The target is dynein light chain from Ixodidae.

Target sequence: MEDNTFEEGTFVVDEVSAIIKEAMETIIGGNIYQHSKVPQWTNTTVEHILGQLTKMNKPFKYIVTCVIMEKNGAGLHTATSCYWDNTTDGSCTVRWENKTMYCIVSVFGLAI

Starting binder: RIVLFVAIAYLGPDGTIETFSFEVETDDDSEREITLEDDEIFDALRDAMDDAGKGNPPSLEIKVEVD

Structure prediction before any mutation:
């Protein structure tokens, strides 16, 4: 089914997930962990994702979070929530890793 | 030592992207739980969300666990 019309108040996880995954691969993919570079990667990732979400022109306020950690034997987990109204608001969390680091991004869409 | 880099981004009231970023360090060898609660972030979210007519910031909780 082709959907060229966006329904107001609808958070479409597959669209958001694709934006997150593209940003992760573009900004962090292909790199090894570098302590001096990771702050920039973290900021660039959230800014890129937010910019792409805003271009969708949906009636949402978005909050984008990103956590990056070096792989050194420990695992990384997040538990996140953000909403005004849990019936209209949505969220999408994508976990990514390579040989040297983890990245977890959560996007929250707060209906307006 | 385990270091986490965290960033949070949203559109501010003037339509520009605002980002909070910070580094969290832990040197505990046991299970670690880091809760990211920050009044500065909540105040900024309140300001950013005011133009949407909601009057209050959204509920926001971020927990990070390293094990």

All structures and outcomes here are computer predictions, and none was measured in a lab.

## Trial 1

Q: Binder V6 packs on target V67, and binder K54 on target W84. What do V6W and K54Y do?

A: The pair is computed to be neutral, so the starting design remains the parent. W6 keeps the same contact. Y54 moves to target K61, Y62 and I63, hydrogen-bonding to the Y62 backbone, while binder M49 leaves target W84. Gains and losses may cancel.

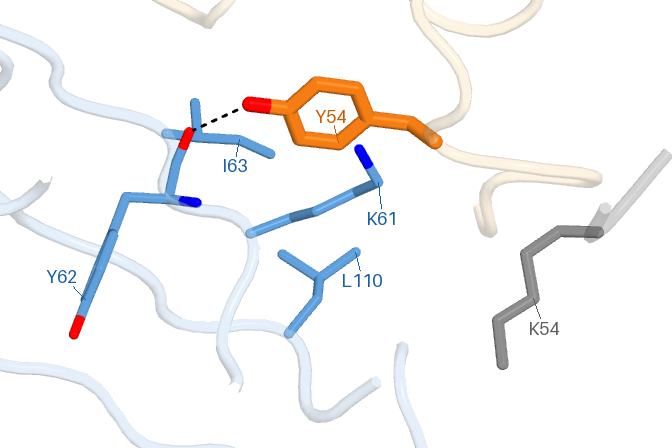
K54Y near target K61, Y62, I63 and L110, with the old side chain (overlaid on the new pose) gray, the new one orange and target residues blue. In every panel, a dashed line is a polar contact in that particular model; the text counts only contacts that most of the models share.

## Trial 2

Q: Binder E23 grazes target H35, and binder K54 rests on target W84. How do E23K and K54D fare?

A: Reversing both charges makes no real computed difference, and the parent stays. K23 still grazes target H35, while D54 has no stable partner, suggesting that the old W84 contact is dispensable.

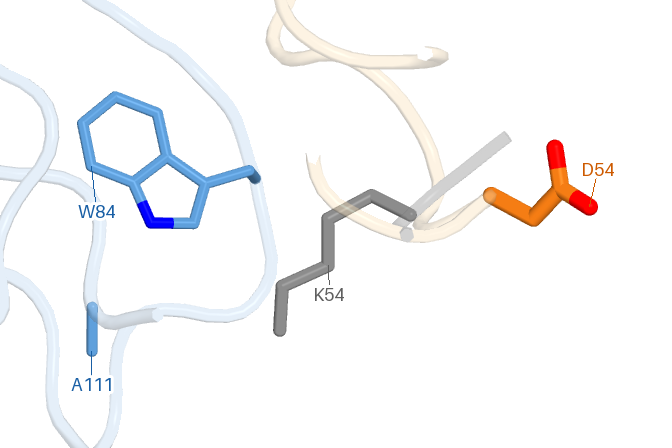
K54D with target W84 and A111.

## Trial 3

Q: Binder A48 brushes target K61, and binder V66 packs on target M69. What follows from A48Y and V66N?

A: The computed outcome is level with the parent, which is kept. Y48 lies against target K61, Y62 and I63 and bonds to the Y62 backbone, but polar N66 gives up target M69. One swap may offset the other.

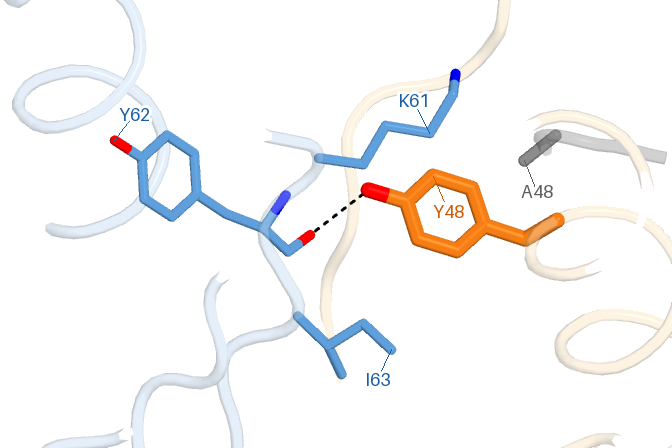
A48Y with target K61, Y62 and I63.

## Trial 4

Q: Binder A9 packs on target V46 and pairs backbones with target V64. Binder E23, L60 and D67 meet target H35 (faintly), C82 and G75, respectively. What about A9K, E23I, L60F and D67S?

A: This set is computed to be strongly unfavorable and is dropped. No reliable complex is predicted. A long, charged lysine may fit poorly in alanine's nonpolar spot, though any of the swaps could contribute.

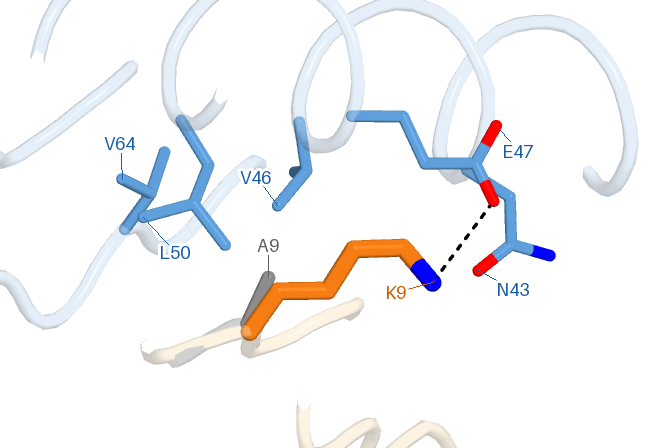
A9K with target N43, V46, E47, L50 and V64.

## Trial 5

Q: Binder E23 lies just within reach of target H35. Does E23Q matter?

A: Alone, it is computed to be neutral, leaving the parent in place. Q23 only skims target P39, so this charge probably contributes little here.

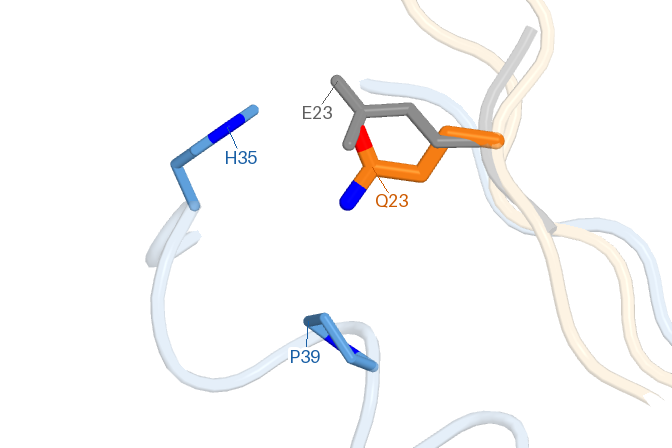
E23Q with target H35 and P39.

## Trial 6

Q: Binder I2 and K54 pack on target M69 and W84, while binder E65 and D67 pair backbones with target H77 and G75. What comes of I2M, K54I, E65S and D67Y?

A: The prediction hardly moves, and the parent stands. M2 loses target M69, and I54 shifts to target K61 and L110. Both backbone pairings survive, plausibly because they need no particular side chain.

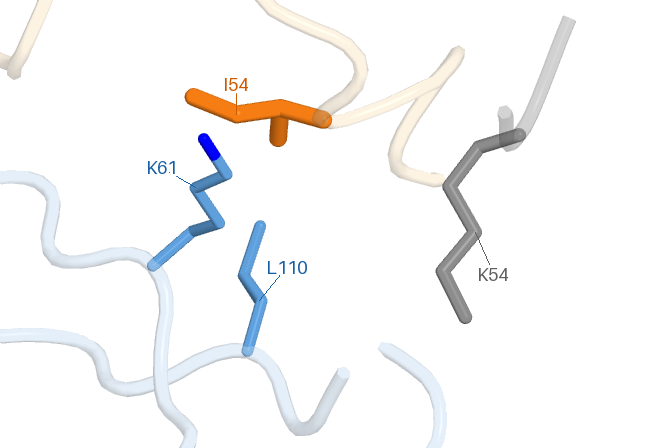
K54I with target K61 and L110, the old binder overlaid on the new pose.

## Trial 7

Q: Binder A7 packs on target T42 and V46, binder N56 has a backbone hydrogen bond to target W84, binder P58 touches target W84 and L110, and binder V64 touches target T78. How do A7L, N56R, P58M and V64I fare?

A: Together they are computed to be favorable, and all enter the new parent. L7 adds target N43, and M58 adds target C82. R56 lies on target W84 and bonds to the target A111 backbone, while I64 keeps target T78. Larger side chains probably fill spare room, but no swap can be credited alone.

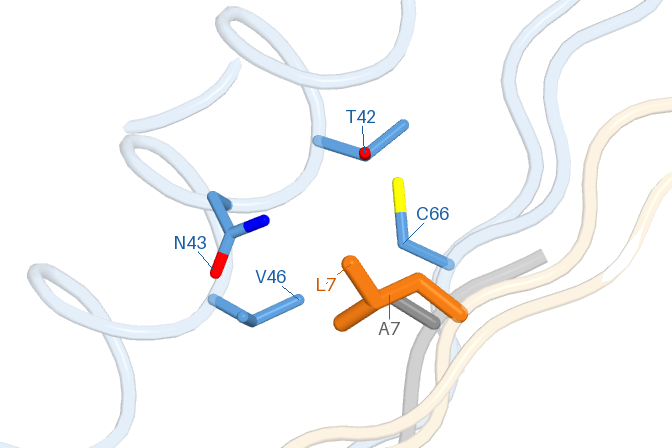
A7L with target T42, N43, V46 and C66.

## Trial 8

Q: Binder F5 covers target V38, P39 and T42, and binder E61 pairs backbones with target S81. What is the effect of F5N and E61K?

A: The pair is computed to be unfavorable and is discarded. Backbone pairing holds at both positions, but N5 packs only on target V38. A small amide likely cannot replace the ring against this helix, although E61K may share the cost.

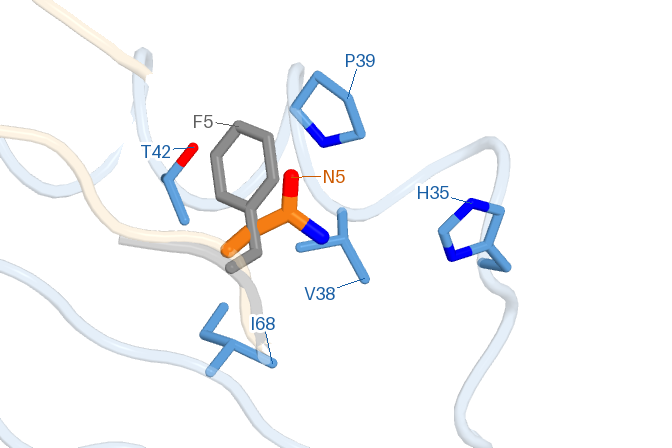
F5N with target H35, V38, P39, T42 and I68.

## Trial 9

Q: Binder F5 sits on target V38, P39 and T42. Binder E23 now hydrogen-bonds to target H35, binder E61 pairs with target S81, and binder I62 packs on target T80. What do F5G, E23P, E61F and I62S bring?

A: A strongly unfavorable result is computed, so the parent is retained. G5 loses the helix packing and P23 the hydrogen bond, although F61 adds packing on target A79 and S81 and S62 bonds to target T80. Besides removing contacts, glycine and proline may destabilize the binder's strands.

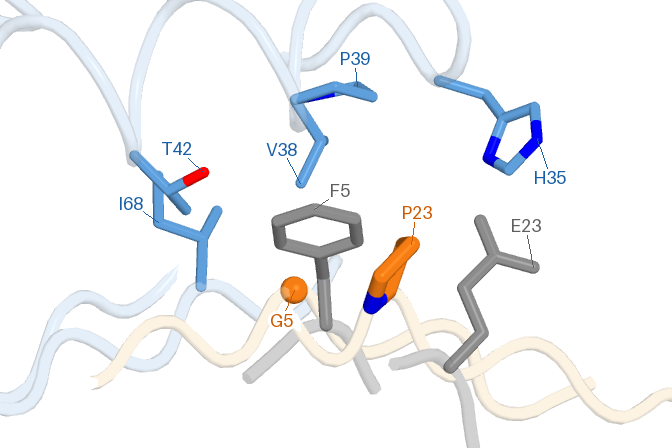
F5G and E23P with target H35, V38, P39, T42 and I68.

## Trial 10

Q: Binder R1 has a backbone hydrogen bond to target N72. What does R1P do?

A: The swap is computed to be favorable and joins the parent. P1 scarcely reaches target N72, and nothing new forms, so the contacts do not explain the gain.

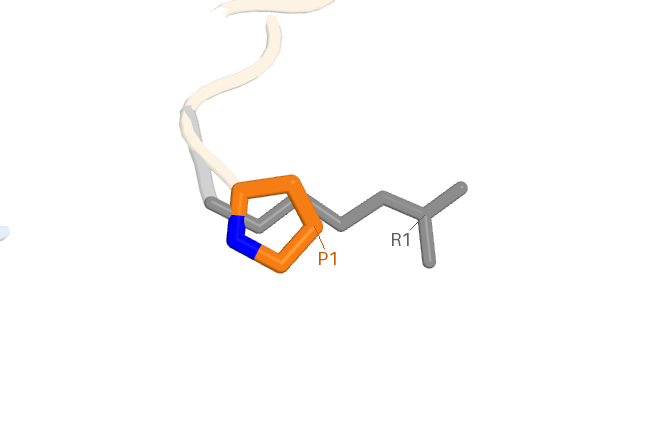
R1P, with no target residue close enough to draw.

## Trial 11

Q: Binder Y10 grazes target L50 and Y62. Binder D67 pairs with target G75 and now hydrogen-bonds to target H77. How do Y10F and D67N turn out?

A: Though conservative, they are computed to be unfavorable and are not kept. F10 packs on target I63, and N67 retains its pairing but loses target H77. That lost bond may matter, as may the missing tyrosine hydroxyl.

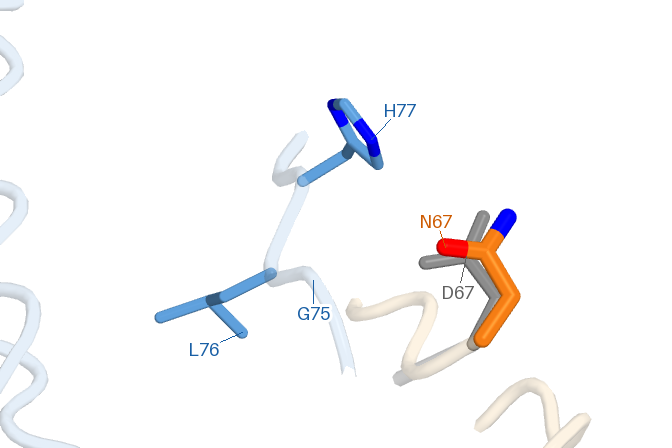
D67N with target G75, L76 and H77.

## Trial 12

Q: Binder M49 packs on target K61, I63 and L110. Binder D28, S59 and L60 meet target N72 (faintly), Y83 and C82, respectively. What follows from D28N, M49A, S59D and L60F?

A: The combination is computed to be unfavorable, and the parent carries on. F60 adds target F108, but A49 touches only target W84, and binder R56 loses target W84 and A111. Alanine may be too short to cover methionine's largely nonpolar patch.

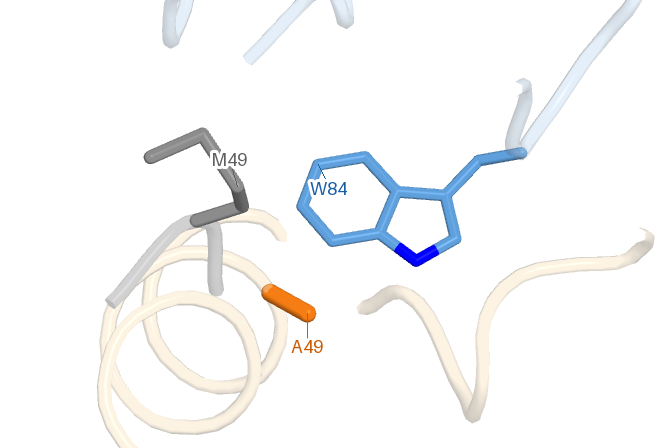
M49A with target W84, the old binder overlaid on the new pose.

## Trial 13

Q: Binder L7 packs on target T42, N43 and V46, and binder I8 on target T65. Binder M49 touches target K61, I63 and L110, and binder D51 target I112. What about L7N, I8E, M49F and D51V?

A: These swaps are computed to be strongly unfavorable, and none is kept. N7 bonds to target T42 but leaves N43, and E8 stays on target T65. F49 trades target K61 and L110 for W84, while V51 loses contact. Burying polar groups at binder positions 7 and 8 is a plausible cost, since they must shed water.

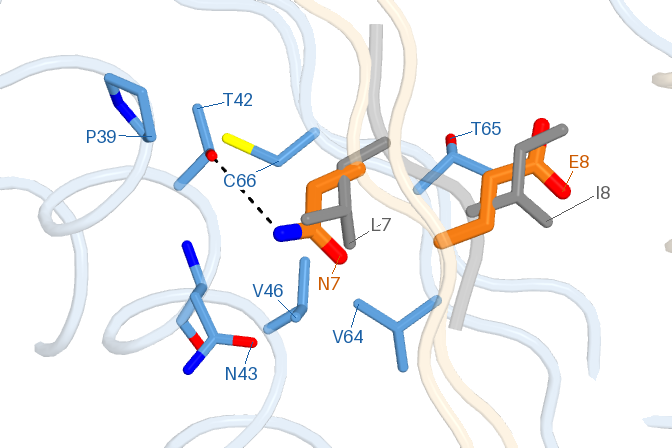
L7N and I8E with target P39, T42, N43, V46, V64, T65 and C66.

## Trial 14

Q: Binder L4 packs on target V67 and M69, and binder I8, E23 and D51 meet target T65, H35 and I112, respectively. What do L4W, I8N, E23T and D51F do?

A: The computed effect is strongly unfavorable, so the parent is unchanged. The model finds no trustworthy arrangement to inspect. Tryptophan might crowd the interface, or asparagine might weaken the strand's nonpolar packing.

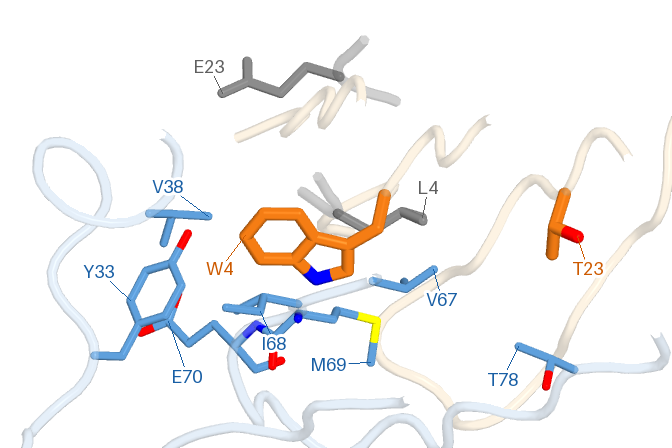
L4W and E23T with target Y33, V38, V67, I68, M69, E70 and T78, the variant overlaid on the parent's pose.

## Trial 15

Q: Binder E61 pairs backbones with target S81, and binder I62 packs on target T80. How do E61R and I62M fare?

A: This pair is computed to be favorable and gives the new parent. R61 keeps the pairing, while M62 spans target T65 and T80. Binder L4 gains target L76, though binder I64 loosens from target T78. Methionine's flexible reach may help, but its share cannot be separated from arginine's.

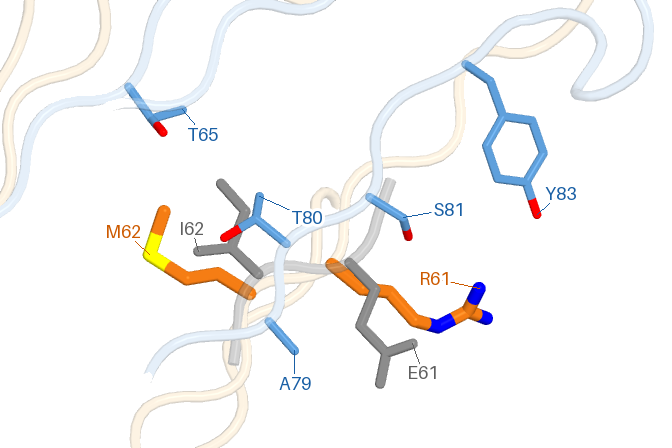
I62M and E61R with target T65, A79, T80, S81 and Y83.

## Trial 16

Q: Binder L7 rests on target T42, N43 and V46, and binder L11 on target T54. Binder I64 skims target L76, H77 and T78, and binder E65 pairs with target H77. What comes of L7K, L11V, I64L and E65D?

A: The set is computed to be unfavorable and is left behind. K7 keeps leucine's contacts, V11 moves to target L50, L64 packs on target T78, and D65 on target H77. Binder M49 loses target I63 and W84. That loss, or a charge near target V46, could be responsible.

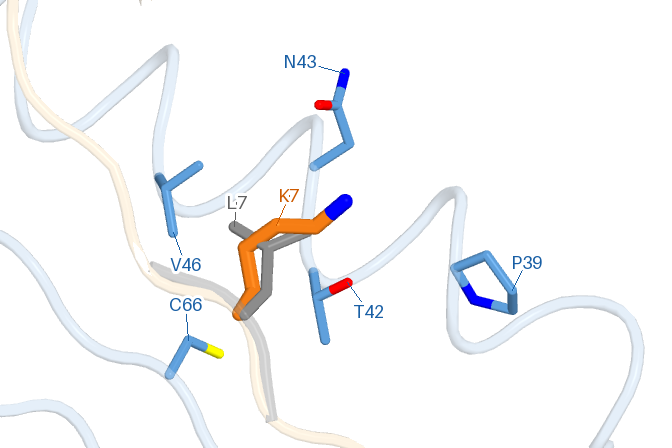
L7K with target P39, T42, N43, V46 and C66.

## Trial 17

Q: Binder S59 packs and pairs backbones with target Y83. What is the effect of S59R?

A: By itself, it is computed to be unfavorable, so serine stays. R59 makes the same contacts, which leaves the decline unexplained.

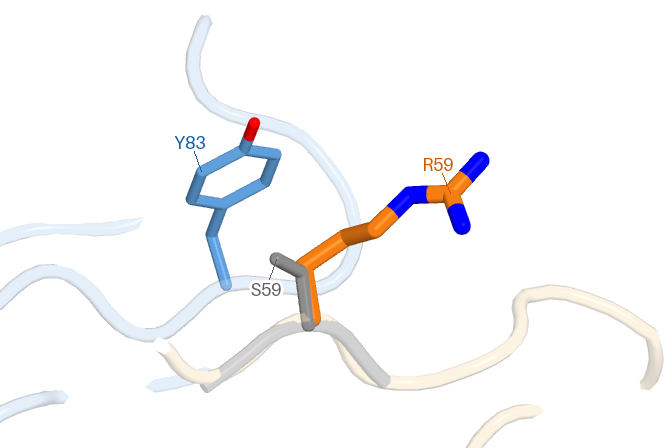
S59R with target Y83.

## Trial 18

Q: Binder M58 packs among target I63, C82, W84 and L110, and binder R61 pairs with target S81. How do M58Y and R61K turn out?

A: The pair is computed to be strongly unfavorable and is set aside. Binder K61 keeps the pairing, but Y58 touches only target Y83 and W84. A rigid ring probably cannot follow methionine into this pocket, though R61K may also contribute.

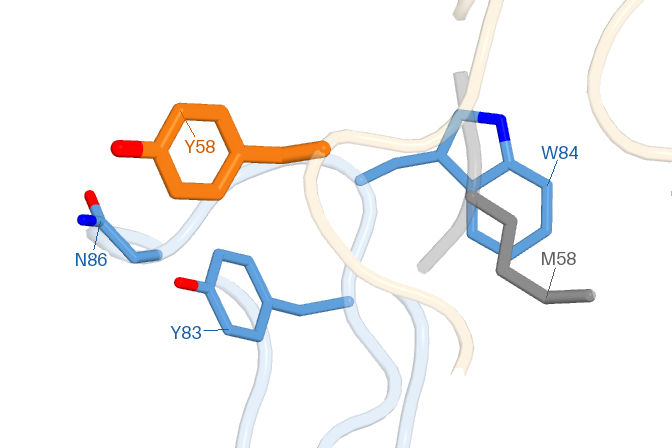
M58Y with target Y83, W84 and N86, the old binder overlaid on the new pose.

## The final design

The best design comes from trial 15 and carries R1P, A7L, N56R, P58M, E61R, I62M and V64I. It is computed to be far more favorable than the start, with a confidently predicted interface.

Final binder: PIVLFVLIAYLGPDGTIETFSFEVETDDDSEREITLEDDEIFDALRDAMDDAGKGRPMSLRMKIEVD

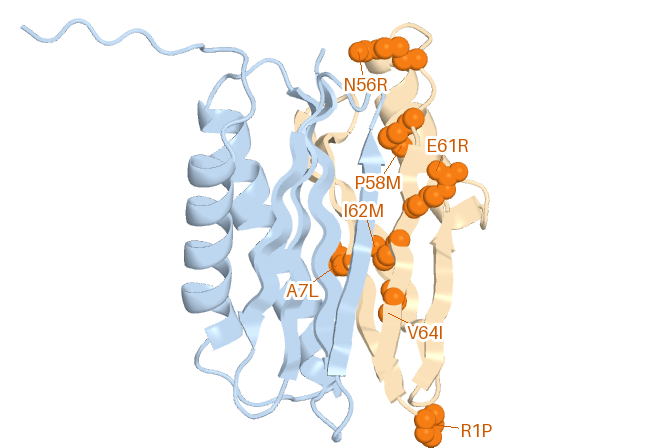
The final complex, with the target pale blue, the binder pale orange and side chains that differ from the start as orange spheres.

The predictions favor two binder strands paired with the target's backbone: positions 5, 7 and 9 with target I68, C66 and V64, and the odd positions from 59 to 67 with the target stretch from Y83 back to G75.

Nonpolar side chains appear to carry the packing. Binder F5, L7 and small A9 face the target helix from V38 to V46, while binder L4 and I8 cover target V67, M69 and T65. Flexible methionines suit binder positions 49 and 58, near target I63, W84 and L110, and position 62, near target T65 and T80. Binder R56 and D67 add hydrogen bonds to target A111 and H77.

Single swaps favor proline at binder position 1 and serine over arginine at 59. The remaining evidence comes mostly from grouped swaps and is less certain. It argues against polar or charged residues at binder positions 5, 7, 8 and 9, glycine at 5, alanine at 49, and bulky rings at 4, 49 and 58.